The target is a DNA-binding transcriptional regulator of the HxlR family, from Pseudomonadota. Its site is mostly helical, with contributions from a loop and nearby strands.

Target sequence: MQKQIHGRPYEERNNKPHFTPCAPNAVLARLGDKWTILVMSHLALAPGHRLRFSELKNGIDGITQRMLTLTLRNLERDGLLERDYFPEVPPRVEYHLTEMGASMLPALEGFTSWIRNNWPNIEACRARYDQRNA

The binder is an antibody Fv with a heavy chain (HC) and a light chain (LC).

Starting sequences: VH: QVELVQSGAEVKKPGESLKISCKGSGYTFTKFAIGWVRQAPGKGLEWMGEIEPDDGLTEYSPSFQGQVTISADKSISTAYLQWSSLKASDTAMYYCARIEGESGAFDYWGQGTLVTVSS VL: DIALTQPASVSGSPGQSITISCTGTSSFLFQLNLVSWYQQHPGKAPKLMIYEVSKRPSGVSNRFSGSKSGNTASLTISGLQAEDEADYYCSSLDVKTDTTVFGGGTKLTVL

Co-folded model of the target and the binder:
Amino acid sequence: MQKQIHGRPYEERNNKPHFTPCAPNAVLARLGDKWTILVMSHLALAPGHRLRFSELKNGIDGITQRMLTLTLRNLERDGLLERDYFPEVPPRVEYHLTEMGASMLPALEGFTSWIRNNWPNIEACRARYDQRNA
Amino acid sequence: QVELVQSGAEVKKPGESLKISCKGSGYTFTKFAIGWVRQAPGKGLEWMGEIEPDDGLTEYSPSFQGQVTISADKSISTAYLQWSSLKASDTAMYYCARIEGESGAFDYWGQGTLVTVSS
Amino acid sequence: DIALTQPASVSGSPGQSITISCTGTSSFLFQLNLVSWYQQHPGKAPKLMIYEVSKRPSGVSNRFSGSKSGNTASLTISGLQAEDEADYYCSSLDVKTDTTVFGGGTKLTVL
Repeated sequence: MQKQIHGRPYEERNNKPHFTPCAPNAVLARLGDKWTILVMSHLALAPGHRLRFSELKNGIDGITQRMLTLTLRNLERDGLLERDYFPEVPPRVEYHLTEMGASMLPALEGFTSWIRNNWPNIEACRARYDQRNA
Repeated sequence: QVELVQSGAEVKKPGESLKISCKGSGYTFTKFAIGWVRQAPGKGLEWMGEIEPDDGLTEYSPSFQGQVTISADKSISTAYLQWSSLKASDTAMYYCARIEGESGAFDYWGQGTLVTVSS
Repeated sequence: DIALTQPASVSGSPGQSITISCTGTSSFLFQLNLVSWYQQHPGKAPKLMIYEVSKRPSGVSNRFSGSKSGNTASLTISGLQAEDEADYYCSSLDVKTDTTVFGGGTKLTVL
């Protein structure tokens, strides 16, 4: 029988659970990145899960062109979105979630919902900490 | 037609301040970042940093962080590169270039501003 | 420090094909296909010749082509002409440092 913690299989080493890595550390760092989360979230809310570069740039406060480019290219490399090129004048490029990218959305929504629901309390805790340690 | 026009050549002494300009026309200035690239005499191209004119967000090469200030005035479609205290080693050609966001490419370049710093 | 290494010079005769290499010290530089190539004639500003490894801007001759393999990007100029004599620079966004890096440049001489 496969053991589980939080719905994931694990094995024991030295009498404590040891997770076989589900993903390389580099992928986890990239997918946990703020800009990745915001790009995925904007695509998820868009009709057909697709947007143009300028729509993503305008929709994500504080993102630079450089960071958006790197974020989109990493997501494309990971297979979570694709670029569609339309040879118009000027050319039109759209980004959309793949089936695999869309399959990540329930997990992402759980994370973002937790943040939304807990941020007021986190802000209160931060204020108390800053006061005690001033 | 997309065009970037830079301010004229400068001859300065060490310790003087300088602000050079790059004016964009023929496109929506706030839709593209503007990068600054240095070329010392007889040398190659070095990226110094860039600015997004719409919100003023900047990024600097570690080699130039703290040595120059990049800014923009979007109301007149102009980006700036500025030194508070020039050094002789700042003698170079300085280019501005428009950065296409999807590719990161420098698709249009200014004509260059030659800055000469000598005693 | 991340670097893009190009040969200092290459040469060819009119009508030949030549290839200019651009080798990164880290394979991370080219993973995202953000490689571009610039031509610079003496006393002139650089001009974009190739972006995204292999794409040509409007107005650039199809004699210019780009490719990559591993951590090496290549610019190939076919049907070499006298006006191709210039300095050529590769460039990439460095995903590790979030910076833009230029190669050291290659002087092309047309014999």

Numbering is sequential along each chain. Binder residues are marked HC or LC, and unmarked residues belong to the target. The site's helices carry F53, K57, N58, Q65, R66, M67, T69, L70, R73, N74 and R77, its loop runs from G62 to T64, and its strands supply R83, V93 and Y95. All structures and binding effects here are computed rather than measured.

Step 1 changes L to P at LC position 32, in CDR-L1. Given this edit, binding is expected to diminish. The leucine lies against R73, N74 and R77, and its backbone hydrogen-bonds to R73. Proline restricts the backbone and may distort this arrangement, although the variant cannot be placed reliably on the target.

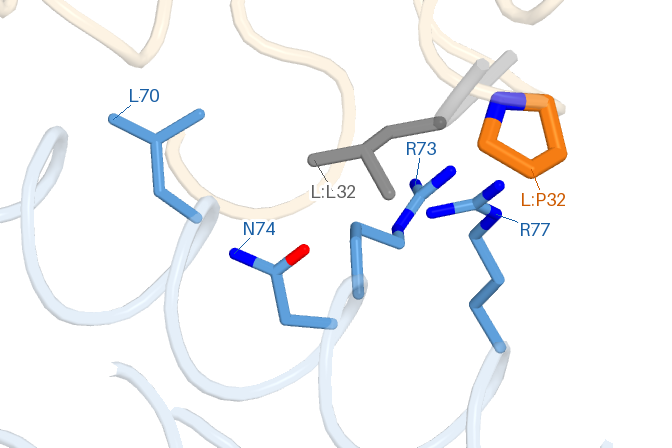
L to P at LC position 32, overlaid on the earlier pose, with the old side chain gray, the new one orange, and target L70, R73, N74 and R77 blue. Here and below, any dashes link polar atoms that lie close in one sampled model; a bond that most other predictions lack is treated as absent in the text.

Step 2, L to N at LC position 93 in CDR-L3, amounts to a neutral change in predicted binding. Leucine rests on L70, whereas the polar asparagine only grazes R66. A new hydrogen bond from the HC K31 backbone to Q65 may offset the loss. Ties, like setbacks, are not carried forward.

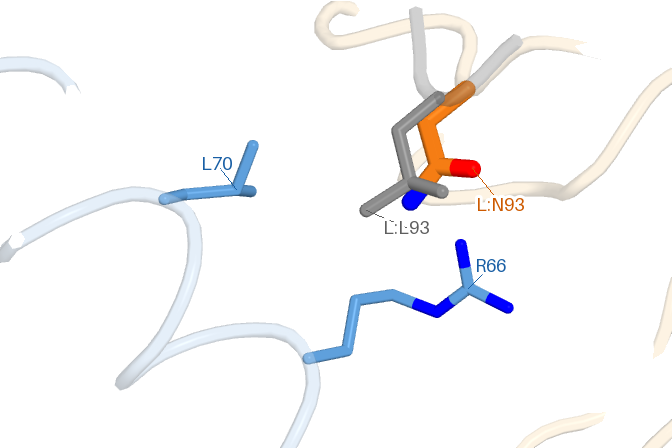
L to N at LC position 93, with R66 and L70.

Step 3 combines E to N at HC position 52 with L to E at LC position 34. The computed verdict is a less stable complex. HC E52, in CDR-H2, forms a salt bridge with K57, lies against T64 and Q65, and hydrogen-bonds to the Q65 backbone. LC L34 covers T69 and R73. Losing either the charge or the nonpolar cover could matter, but the variant's placement is too uncertain to tell.

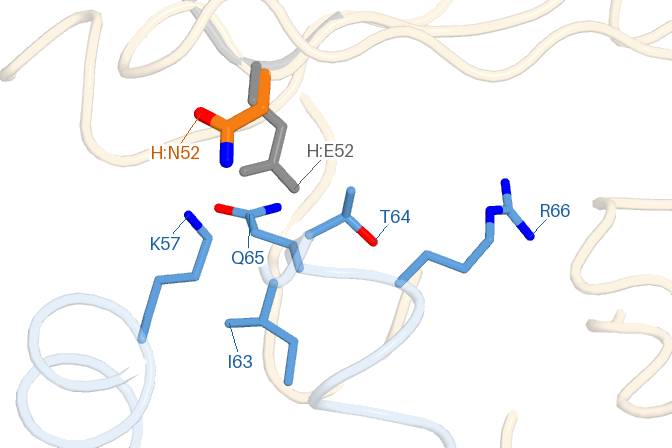
E to N at HC position 52, overlaid on the earlier pose near K57, T64 and Q65.

Step 4 changes E to D at HC position 59, E to W at LC position 52 and T to D at LC position 100. This variant is predicted to associate less readily than the best design so far. Originally, HC E59 pairs with R66, LC T100 hydrogen-bonds to it, and LC E52 in CDR-L2 bridges R73 and R83. Tryptophan cannot form salt bridges, but with simultaneous edits and no dependable structure, the cause stays open.

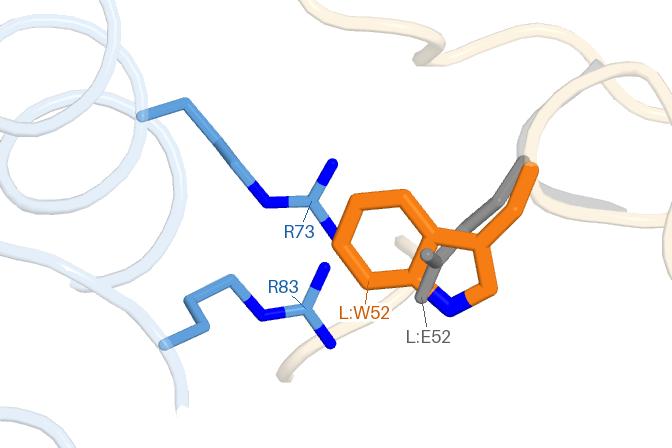
E to W at LC position 52, overlaid on the earlier pose beside R73 and R83.

Step 5 changes K to L at HC position 31, in CDR-H1, giving a modelled binder that is neither stronger nor weaker. Both side chains merely brush Q65, which suggests a peripheral position. LC V95 gains contact with L70, without evident benefit.

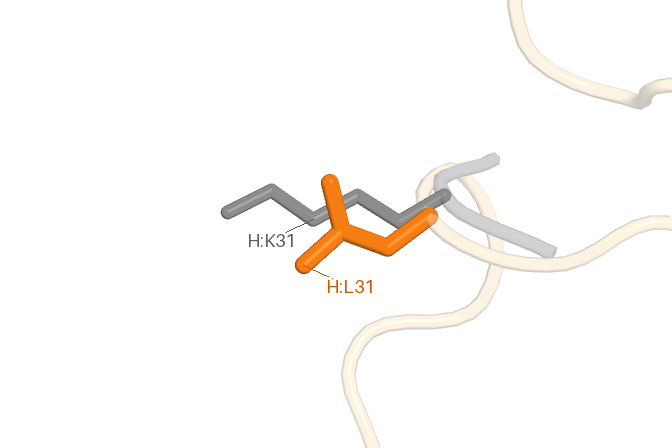
K to L at HC position 31, with no target residue near enough to draw.

In step 6, G to L at HC position 104 probably improves binding, according to the prediction. This CDR-H3 glycine has no lasting target contact, while leucine reaches R66 and T69. It plausibly fills space against their nonpolar portions, outweighing the lost contact between LC L34 and R73. The edit is carried forward.

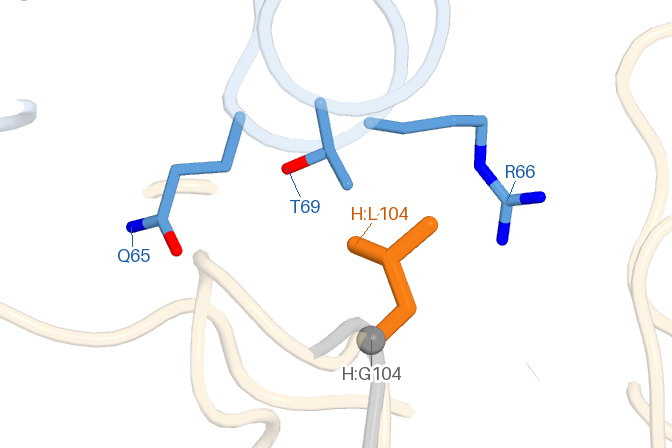
G to L at HC position 104, with Q65, R66 and T69.

Step 7 changes L to P at HC position 104 and F to H at LC position 28. With these edits, weaker binding is expected. Proline keeps T69 but loses R66, and histidine gives up the phenylalanine's contact with R77. LC L32 also loses its hydrogen bond to R73 and its hold on R77. Both chains shed contacts, so either edit could be responsible.

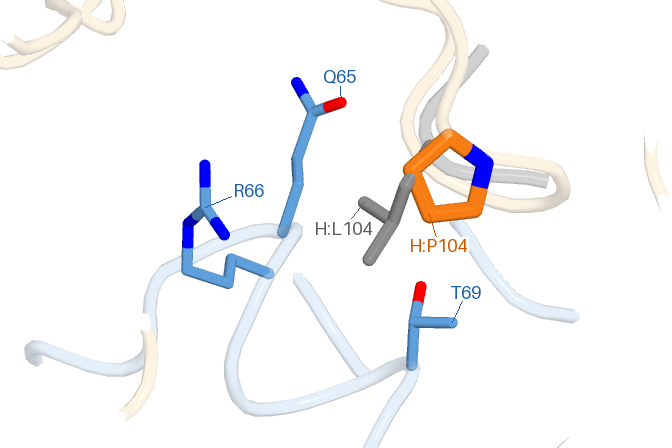
L to P at HC position 104, with Q65, R66 and T69.

Step 8 changes A to T at HC position 33, E to Q at HC position 52 and E to Y at HC position 102. In sum, it is a large predicted setback. HC A33 only skims Q65, but HC E52 pairs with K57. HC E102, in CDR-H3, pairs with R83, rests on F53 and V93, and bonds to R73 through its backbone. Removing both charges may be costly, though no trustworthy pose shows the new contacts.

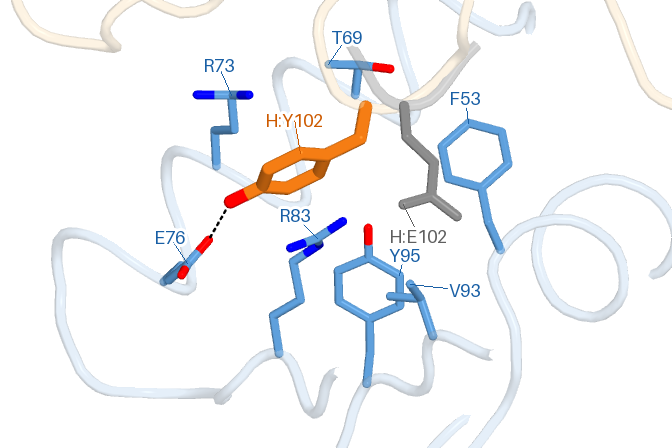
E to Y at HC position 102, with F53, R73, R83 and V93.

Step 9 tests E to Y at HC position 102 alone, and the computed verdict is destabilizing for binding. Tyrosine keeps the backbone bond to R73, lies against R73, R83 and Y95, and hydrogen-bonds to E76. However, it leaves F53 and V93, R83 loses its salt bridges to this position and LC E52, and LC L34 comes away from T69. The new contacts apparently cannot compensate. The decline is smaller than in step 8, suggesting that the other edits there added to the cost.

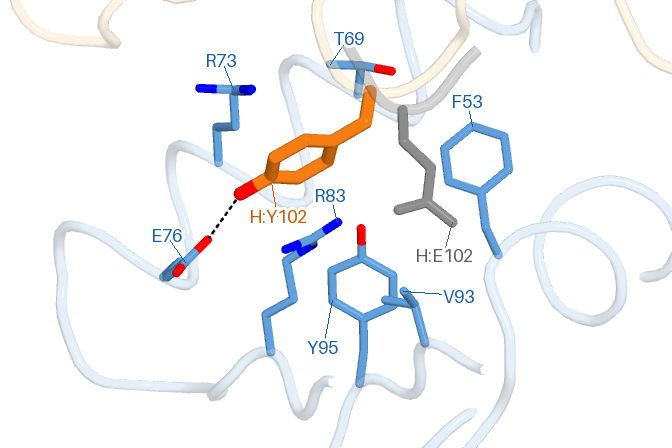
E to Y at HC position 102, with R73, E76, R83 and Y95.

Step 10 pairs E to D at HC position 102 with N to D at LC position 33. The variant is predicted to associate as readily as the best design so far. HC D102 preserves the glutamate's contacts, including the R83 salt bridge, and adds a hydrogen bond to Y95, so a shorter acid seems adequate. LC position 33 stays at the fringe of R73.

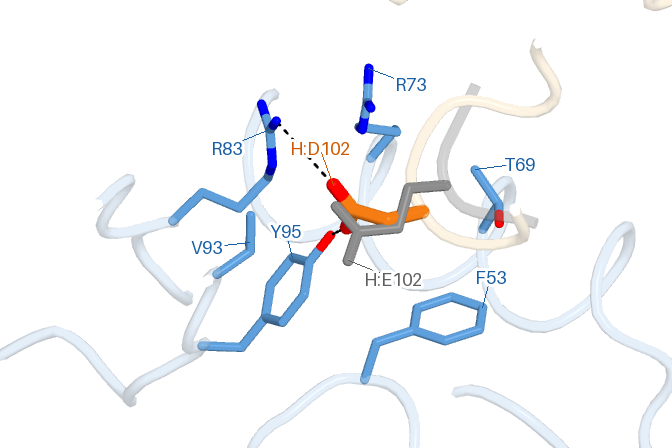
E to D at HC position 102, with F53, R83, V93 and Y95.

Step 11 changes D to K at HC position 54 and L to V at LC position 93, producing a stronger modelled binder. In CDR-H2, lysine hydrogen-bonds to N58, where aspartate had no stable partner. The smaller valine keeps L70 but releases R66, which the leucine touches in the step 6 design. Nearby, LC D98 settles against M67 and L70, and HC E59 bonds to T64. The added contacts may explain the gain, though neither edit is isolated. Both are kept.

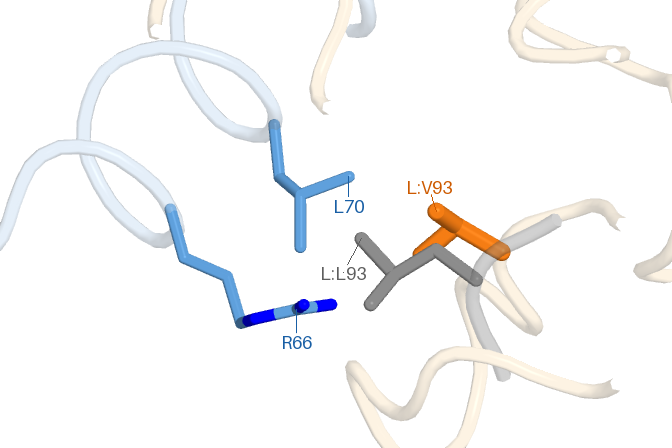
L to V at LC position 93, with R66 and L70.

In step 12, E to D at both HC positions 52 and 102 probably makes no difference to predicted binding. HC D52 retains the K57 salt bridge but loses T64 and Q65, while the HC A33 backbone picks up a bond to Q65. HC D102 keeps R73 and R83 and trades F53 for V93 and Y95. Preserved charge pairing may be why the shortening is tolerated.

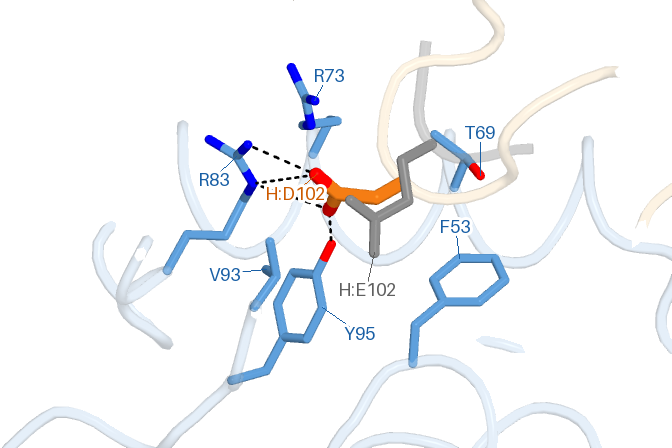
E to D at HC position 102, with F53, R73, R83 and Y95.

Step 13 changes A to I at HC position 33 and L to F at LC position 34. Given this pair, binding is expected to be essentially unaltered. Isoleucine presses against Q65, and phenylalanine against T69, L70 and R73, all previously glancing contacts. The contacts do not explain why this fuller packing brings no gain.

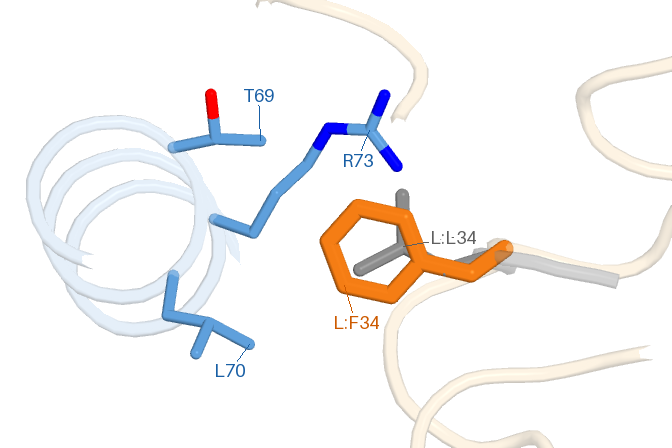
L to F at LC position 34, with T69, L70 and R73.

Step 14 changes E to Q at HC position 52, E to D at HC position 102 and D to A at LC position 98. The predicted net effect is neutral. Glutamine holds T64 and Q65 but loses the K57 salt bridge, and alanine exchanges packing against M67 and L70 for R66. New salt bridges from HC D102 to R73 and HC E59 to R66 may balance the losses.

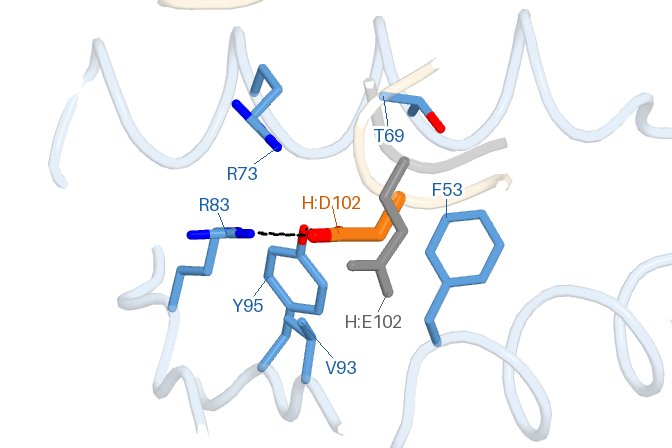
E to D at HC position 102, with R73, R83, V93 and Y95.

Step 15 changes L to G at HC position 57, G to T at HC position 101 and S to Y at HC position 103. The calculation judges the set destabilizing for binding. Glycine abandons the leucine's contacts with G62 and T64 in the target loop. Threonine adds contact with F53 and Q65, but tyrosine hardly reaches R73 and R83, and HC E102 loses its R83 salt bridge. The uncovered loop and the broken charge pair are both plausible causes.

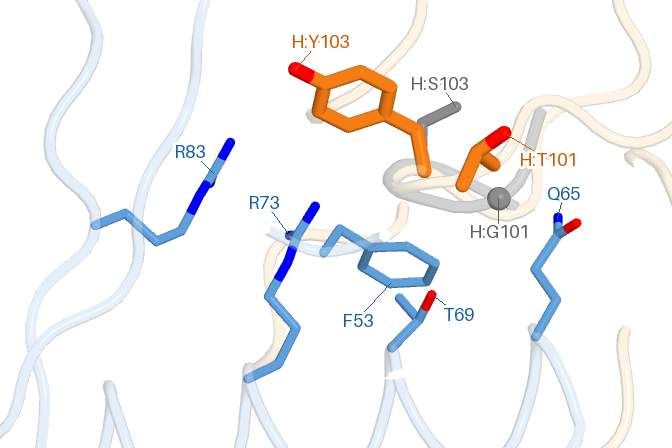
G to T at HC position 101 and S to Y at HC position 103, with F53, Q65, T69, R73 and R83.

Step 16 changes F to D at LC position 28, E to D at LC position 52 and D to A at LC position 98. The variant is predicted to associate more readily than the best design so far. LC position 28 has no persistent contact before or after, and LC D52 still bridges R73 and R83. Alanine keeps the backbone bond to R66 and shifts its packing there from M67 and L70, as in the neutral step 14. A new bond from the LC N33 backbone to R73 may help, but no single edit can be credited. All are carried forward.

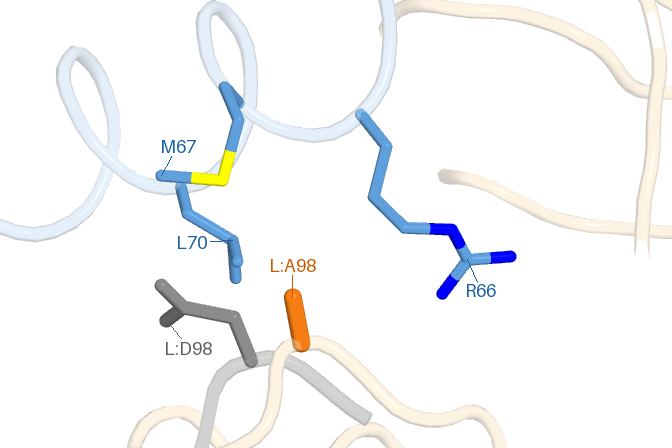
D to A at LC position 98, with R66, M67 and L70.

Step 17 changes E to N at HC position 50, G to F at HC position 101 and A to I at LC position 98, yielding a weaker modelled binder. Asparagine loses the glutamate's salt bridge to R66. Phenylalanine meets F53 and Q65 while HC E102 loses F53, and isoleucine packs against M67 and L70 instead of R66. A looser hold on R66 is a reasonable explanation, though crowding in CDR-H3 could contribute.

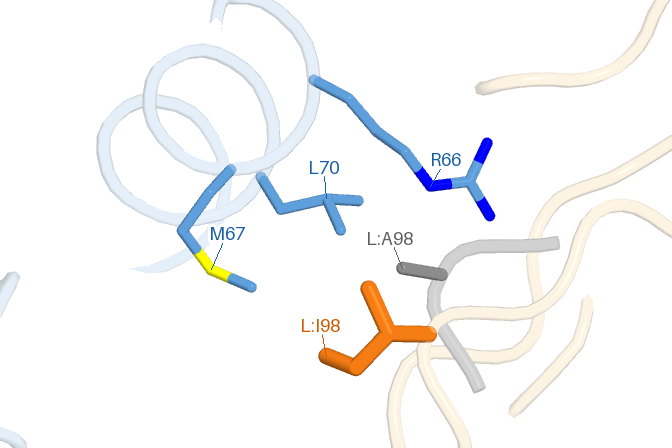
A to I at LC position 98, with R66, M67 and L70.

The best design overall is that of step 16, predicted to bind far better than the start. It carries D to K at HC position 54, G to L at HC position 104, F to D at LC position 28, E to D at LC position 52, L to V at LC position 93 and D to A at LC position 98.

Final sequences: VH: QVELVQSGAEVKKPGESLKISCKGSGYTFTKFAIGWVRQAPGKGLEWMGEIEPKDGLTEYSPSFQGQVTISADKSISTAYLQWSSLKASDTAMYYCARIEGESLAFDYWGQGTLVTVSS VL: DIALTQPASVSGSPGQSITISCTGTSSDLFQLNLVSWYQQHPGKAPKLMIYDVSKRPSGVSNRFSGSKSGNTASLTISGLQAEDEADYYCSSVDVKTATTVFGGGTKLTVL

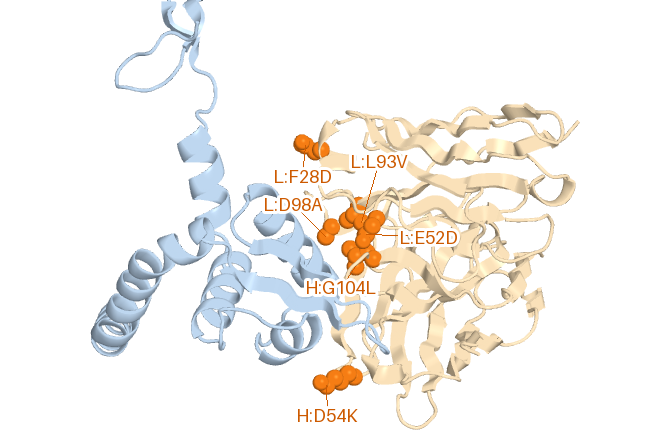
The final complex, with the target pale blue, the binder pale orange and side chains that differ from the start as orange spheres.

Against this basic site, the predictions favor well-placed acids: HC E50 at R66, HC E52 and HC D55 at K57, and either glutamate or aspartate at LC position 52 and HC position 102, near R73 and R83. HC position 52 also tolerates aspartate or glutamine in some combinations.

They also favor aliphatic side chains among these charges. The clearest case is leucine at HC position 104, against R66 and T69. HC L57 covers the target loop, LC L32 lies along R73 and N74, and LC V93 meets L70, while HC K54 adds a polar link to N58.

The predictions argue against proline at LC position 32 and tyrosine at HC position 102. Less certainly, because the edits come in groups, they disfavor proline at HC position 104, replacing HC G101, stripping the side chain from HC L57, and removing the acid at HC position 50 or LC position 52. Extra bulk alone is no assurance of better predicted binding, especially where it costs a salt bridge to one of the target's arginines.